# Fitting a minibinder to an SHSP domain

The surface we are covering belongs to an SHSP domain-containing protein from Acidobacteriota. It runs from strands, across a largely nonpolar helical stretch, to a loop. Our 94-residue minibinder meets it with its first and fourth helices.

Here is the target: MEQKKGTPASEAAASVERVTEPKATIKIEGQEFELDAALAQEDKTLKVVLQPHFASVENANITREVKEGKLTVTIVKRAQHKGAR

And here is the starting binder: SEEEEEEEEDELLKDVLRILRRIFRRDYPGEPGMIEAIERIVDAVDNDEDEDLEEDFNTVFFILKRQSSREARFKAFSIRYLYRLYLRRRRRRQ

Computed backbone of the complex, before any changes:
């Protein structure tokens, strides 16, 4: 089977809108819940709050989107590459 | 370096506690015992005081836990994690 060449695309730029809503939506490990936006805006503080509950957050890819002043944080566990050189 | 990582951990502890204080003032004005407890915790950490804060951390934990919301439960158990960070900080300063 041929391997598909990935198109180098995207810095789908995170749009930096102002966060005006006090609660953010957190999506992690197939779960979704609200957390204070003040805790969710920076990776360091978010990881401290989430680490006791989701150890995977330490090596996760974290992306943020703001829509209508509400922050959404999507956290995806980074795949480990075996045998990559 | 290990020393830089330890200092970053201490600053992060301080930053998260200050954020929680602001959140508690905004969202839990009817819980003055919790607000007083977080104020003492923040004050001790900000002034590098070596205080036994176990009762203050427990006060925050139990008040949050009784709120019955998932969000409050996250903060409650994060407070327990923050207490472990505080104890680690105290041990480094002995």
């Amino acid at each position: 089977m041929e391997q598909k060449k990935g198109t180098p695309a995207s810095e789908a730029a995170a749009s930096v809108e102002r966060v005006t809503e006090p609660k953010a939506t957190i999506k992690i490990e197939g779960q979704e819940f609200e957390l204070d936006a003040a805790l969710a805006q920076e990776d360091k503080t978010l990881k401290v709050v989430l680490q006791p509950h989701f150890a995977s957050v330490e090596n996760a890819n974290i992306t943020r989107e703001v829509k209508e002043g509400k922050l959404t944080v999507t956290i995806v566990k980074r795949a480990q590459h075996k045998g990559a050189r | 370096s290990e020393e830089e990582e330890e200092e970053e951990e201490d600053e992060l502890l301080k930053d998260v506690l200050r954020i929680l204080r602001r959140i508690f003032r905004r969202d839990y004005p009817g819980e003055p015992g919790m607000i007083e407890a977080i104020e003492r915790i923040v004050d001790a950490v900000d002034n590098d005081e070596d205080e036994d804060l176990e009762e203050d951390f427990n006060t925050v934990f139990f008040i949050l836990k009784r709120q019955s919301s998932r969000e409050a439960r996250f903060k409650a158990f994060s407070i327990r994690y923050l207490y472990r960070l505080y104890l680690r900080r105290r041990r480094r300063r002995q």

Every structure and outcome here is computed rather than measured. Each candidate is made from the best design so far, the parent, and compared with it.

## 1. E71R/F77R

The E71R/F77R variant is predicted to bind less strongly. On the fourth helix, binder Glu71 forms a salt bridge with target Lys23, rests against Leu35 and hydrogen-bonds to the Asp36 backbone. Arginine gives all that up and sets positive charge beside the lysine. Binder Arg77 still meets target His53, so I suspect position 71, though this pair cannot settle it.

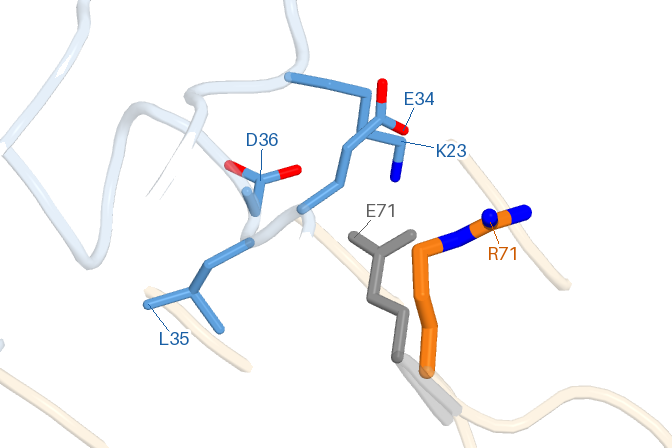
E71R near target Lys23, Glu34, Leu35 and Asp36, with the old side chain gray, the new one orange and target residues blue. Each close-up shows one of several predicted models, with close polar atoms joined by dashes; the text follows the consensus of the predictions, so the two can differ.

## 2. E71D

Upon E71D, the complex is predicted to form less readily. Aspartate keeps the salt bridge to target Lys23 but, one carbon shorter, loses the packing against Lys23 and Leu35 and the backbone hydrogen bond. Reach apparently matters as well as charge.

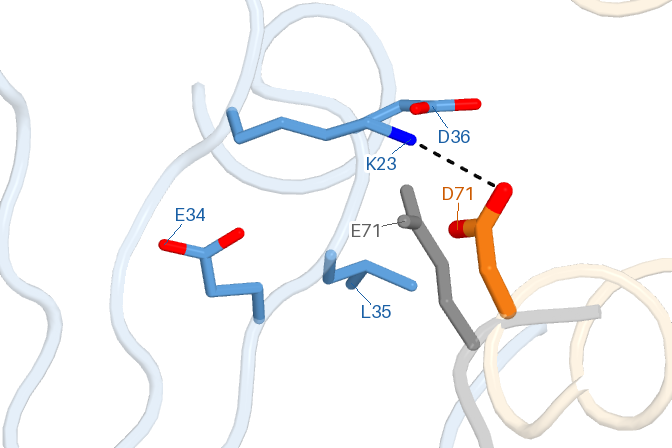
E71D beside target Lys23, Glu34, Leu35 and Asp36.

## 3. L20F/Y81N

The thing to know about L20F/Y81N is that it strengthens the predicted interaction. On the first helix, binder Leu20 only grazes target Leu39, while the larger phenylalanine settles against it. Binder position 81 trades target Val48 for Pro52. Better nonpolar coverage may explain the gain, but neither mutation is tested alone. Both go into the new parent.

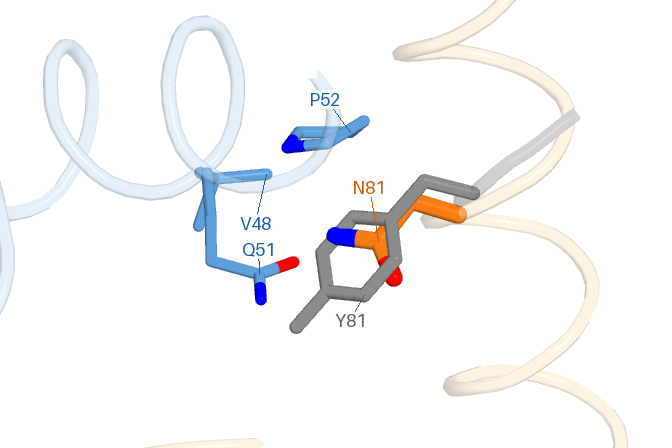
Y81N with target Val48, Gln51 and Pro52.

## 4. E71L/F74Q

The outcome of E71L/F74Q for predicted engagement is a large loss. Binder Phe74 lies among target Phe33, His53 and Phe54. Glutamine keeps only Phe33 and adds a hydrogen bond to the Glu34 backbone. Meanwhile, binder Leu71 cannot form a salt bridge with target Lys23. Either change could be costly.

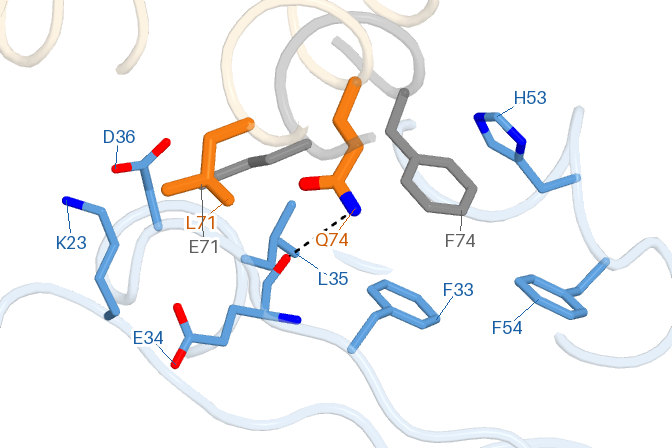
F74Q and E71L among target Lys23, Phe33, Glu34, Leu35, Asp36, His53 and Phe54.

## 5. R70Q/S78M

The R70Q/S78M variant is expected to bind more weakly. Binder Arg70 hydrogen-bonds to target Gln31 and leans on Phe33, whereas glutamine finds no lasting partner. At binder position 78, methionine reaches target Leu35 but gives up serine's hydrogen bond to the Val49 backbone. The added nonpolar contact seems not to repay these losses.

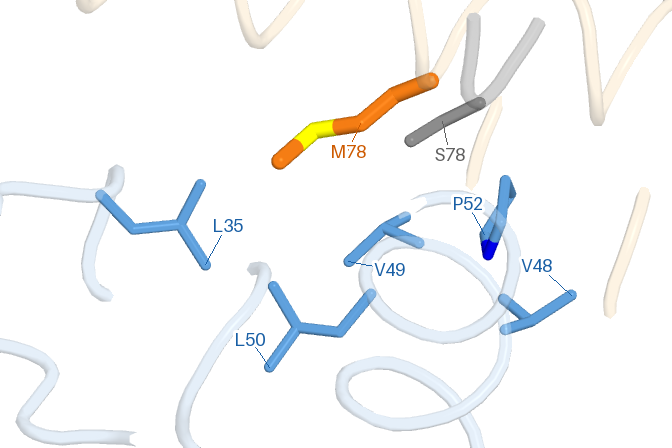
S78M near target Leu35, Val48, Val49, Leu50 and Pro52.

## 6. F77Y

Upon F77Y, the modelled complex forms about as readily. The binder's ring still lies against target His53 and now also meets Pro52, while the added hydroxyl finds no hydrogen bond on the target. The parent keeps phenylalanine.

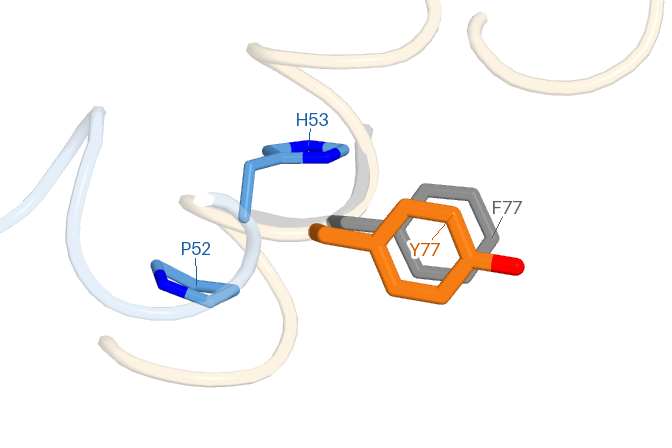
F77Y beside target Pro52 and His53.

## 7. F74N

What F74N does is greatly weaken the predicted interaction. Small, polar asparagine only brushes target Phe33 and loses His53 and Phe54 altogether. Here we have a single mutation, and together with the earlier glutamine it suggests that this aromatic cluster needs a large nonpolar partner.

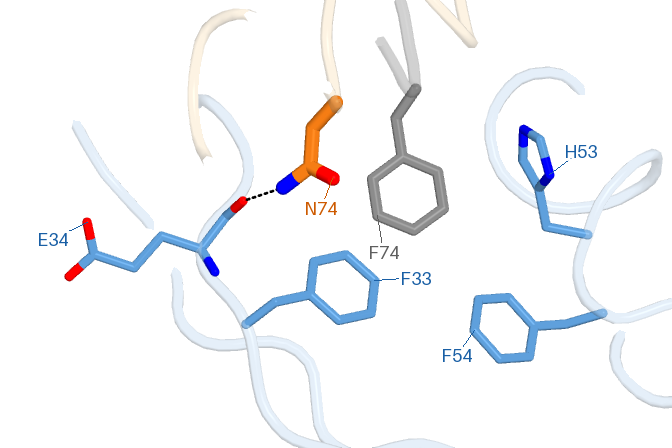
F74N with target Phe33, Glu34, His53 and Phe54.

## 8. I19R/E71R

For I19R/E71R, the computed outcome is a large loss of engagement. Binder Ile19 covers target Ala38 and Leu39. Arginine exchanges that packing for a hydrogen bond to the Ala38 backbone and a salt bridge with Glu42, while binder Arg71 again faces target Lys23. Notice that a new salt bridge does not guarantee a better design.

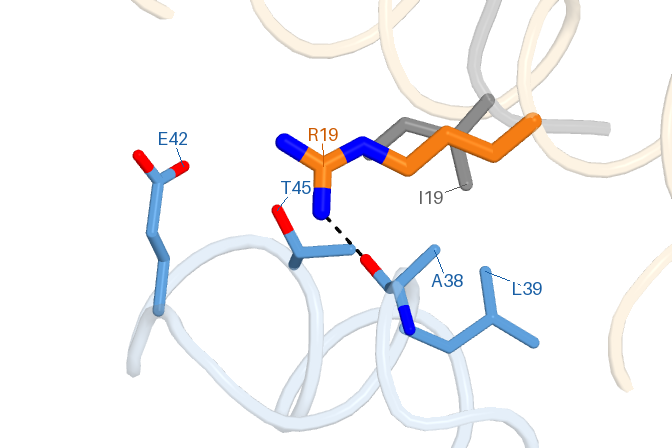
I19R near target Ala38, Leu39, Glu42 and Thr45.

## 9. L12D/I23H

The L12D/I23H variant is predicted to bind far less strongly. In the parent, binder Leu12 rests on target Lys44 and Val48, and binder Ile23 on target Asp36 and Leu39. Making both polar plausibly undermines the first helix's grip. The variant's placement on the target is too uncertain for us to read new contacts.

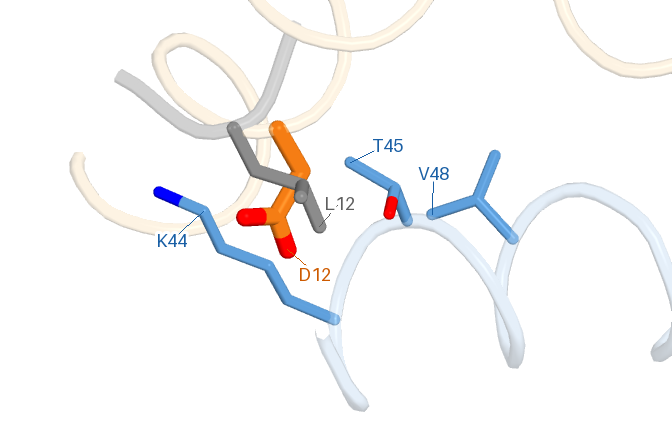
L12D with target Lys44, Thr45 and Val48.

## 10. K75Y

Upon K75Y, the complex is expected to form more readily. Binder Lys75 has a salt bridge with target Asp36, but also sits near the like-charged Lys23. Tyrosine removes both interactions, nestles against target Leu35, Leu39 and Val49, and hydrogen-bonds to the Asp36 backbone. A nonpolar ring with a polar tip seems well matched to this spot. We carry Tyr75 forward.

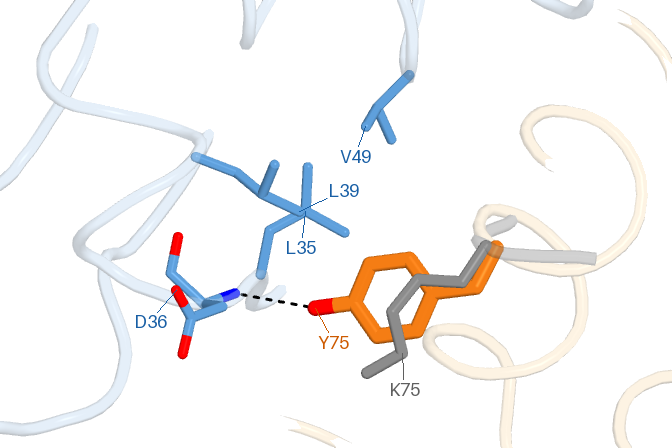
K75Y among target Leu35, Asp36, Leu39 and Val49.

## 11. L12Q/S78F

The point about L12Q/S78F is that it sharply weakens the predicted interaction. Binder Leu12 sits against target Lys44, Thr45 and Val48, while glutamine merely skims the first two. Binder Phe78 spreads beyond serine's partner, target Val49, to Leu39, Thr45 and Val48, but binder Tyr75 loses Val49. Lost packing at 12, crowding at 78, or both could be responsible.

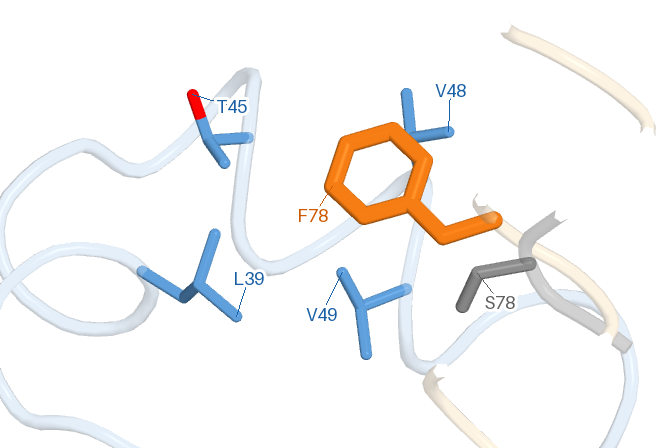
S78F near target Leu39, Thr45, Val48 and Val49.

## 12. F77Y

The outcome of F77Y, now on the Tyr75 parent, is essentially no change in predicted engagement. Either ring meets target His53, and the hydroxyl again seems to add nothing. Phenylalanine stays.

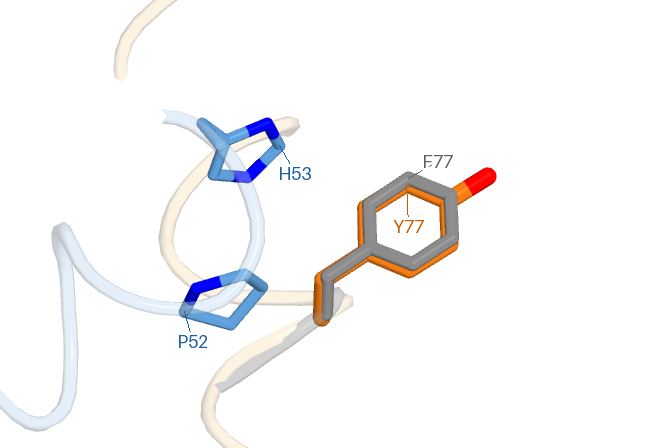
F77Y next to target Pro52 and His53.

## 13. L12F

The L12F variant is expected to bind about as strongly. Phenylalanine covers the same target residues as leucine: Lys44, Thr45 and Val48. This position appears to accept a larger nonpolar side chain without rewarding it, and we keep leucine.

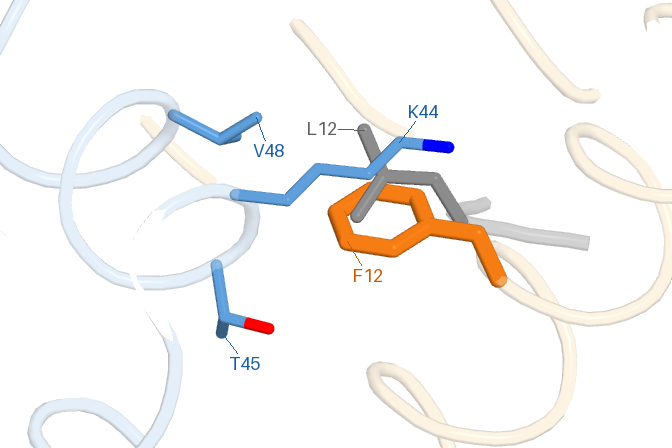
L12F against target Lys44, Thr45 and Val48.

## 14. D15T/V16A

Upon D15T/V16A, the predicted complex forms more readily. Binder Asp15 has no stable partner, and Val16 contacts target Thr45 and Val48. Their replacements only graze Thr45. Elsewhere, binder Glu8 gains a salt bridge with target Lys44, and binder Phe74 takes over target Val49 from Tyr75. The first helix may settle differently, but the local contacts do not explain the gain. Both mutations join the parent.

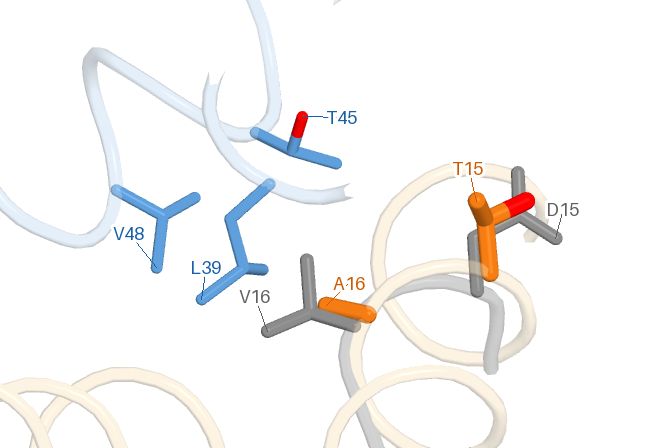
V16A and D15T near target Leu39, Thr45 and Val48.

## 15. E71R

The thing about E71R on its own is that it weakens the predicted interaction. Arginine keeps glutamate's packing against target Lys23 and Leu35, but turns the salt bridge into a meeting of positive charges. Binder Tyr75 also loses target Leu35. This is our clearest sign that position 71 prefers a negative charge.

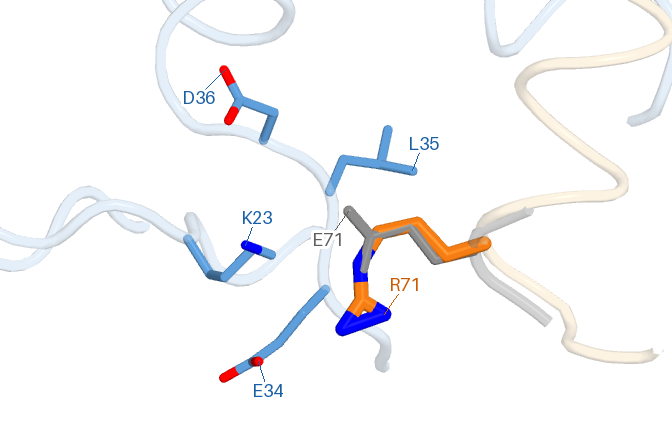
E71R alongside target Lys23, Glu34, Leu35 and Asp36.

## 16. L12F/S78L

The result of L12F/S78L is a loss in predicted engagement. Binder Phe12 keeps target Thr45 and Val48 but loses Lys44. Binder Leu78 makes only glancing contacts, even with serine's partner, target Val49, and binder Phe20 and Ile23 come away from target Leu39. Since L12F alone was neutral on an earlier parent, bulk at 78 is the likelier cause.

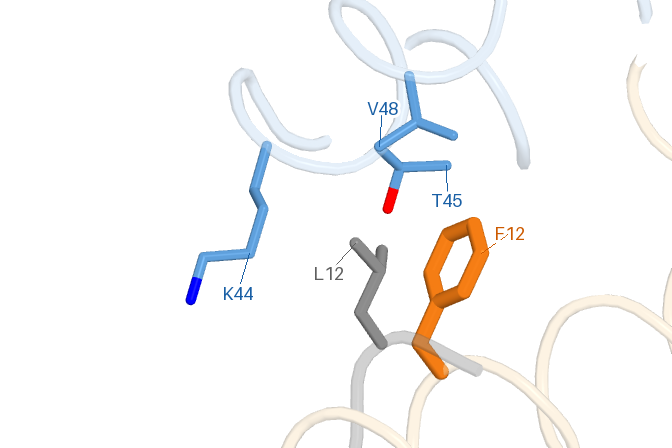
L12F with target Lys44, Thr45 and Val48.

## 17. I23V/R26A

The I23V/R26A variant is predicted to bind less strongly. At binder position 23, the shorter valine still meets target Asp36 but no longer reaches Leu39. Alanine removes binder Arg26's salt bridge with target Asp36, along with its unfavorable proximity to target Lys23. We cannot divide the cost between the two mutations.

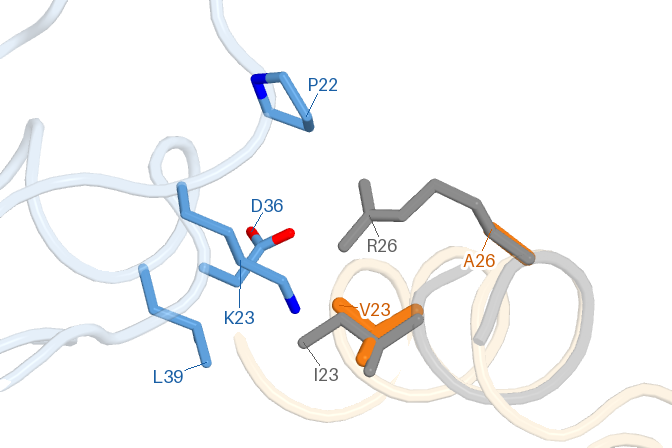
I23V and R26A near target Pro22, Lys23, Asp36 and Leu39.

## What this target wants

The best design is candidate 14, carrying D15T/V16A/L20F/K75Y/Y81N. Its interface is confidently modelled, and it is predicted to bind far better than the start.

Here is its sequence: SEEEEEEEEDELLKTALRIFRRIFRRDYPGEPGMIEAIERIVDAVDNDEDEDLEEDFNTVFFILKRQSSREARFYAFSIRNLYRLYLRRRRRRQ

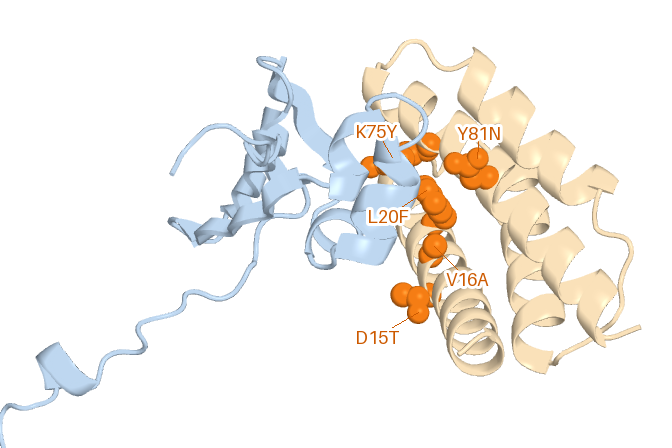
The whole final complex, with the target pale blue, the binder pale orange and side chains that differ from the start as orange spheres.

On the binder's fourth helix, single mutations give the firmest evidence. The predictions favor phenylalanine at 74 for the target's aromatic cluster, tyrosine at 75 against target Leu35 and Leu39, and glutamate at 71, with the charge and reach to engage target Lys23. Position 77 accepts either phenylalanine or tyrosine.

The rest comes mostly from paired mutations and is less certain. The predictions favor nonpolar side chains at binder positions 12, 19, 20 and 23, covering the target's helical stretch, and the Thr15/Ala16 pair near target Thr45. They support keeping binder Arg26 and Arg70 for target Asp36 and Gln31, and a small serine at 78.

They argue against positive charge at binder position 71, polar replacements at 74 or along the first helix's nonpolar face, and bulk at 78, even where it adds contacts.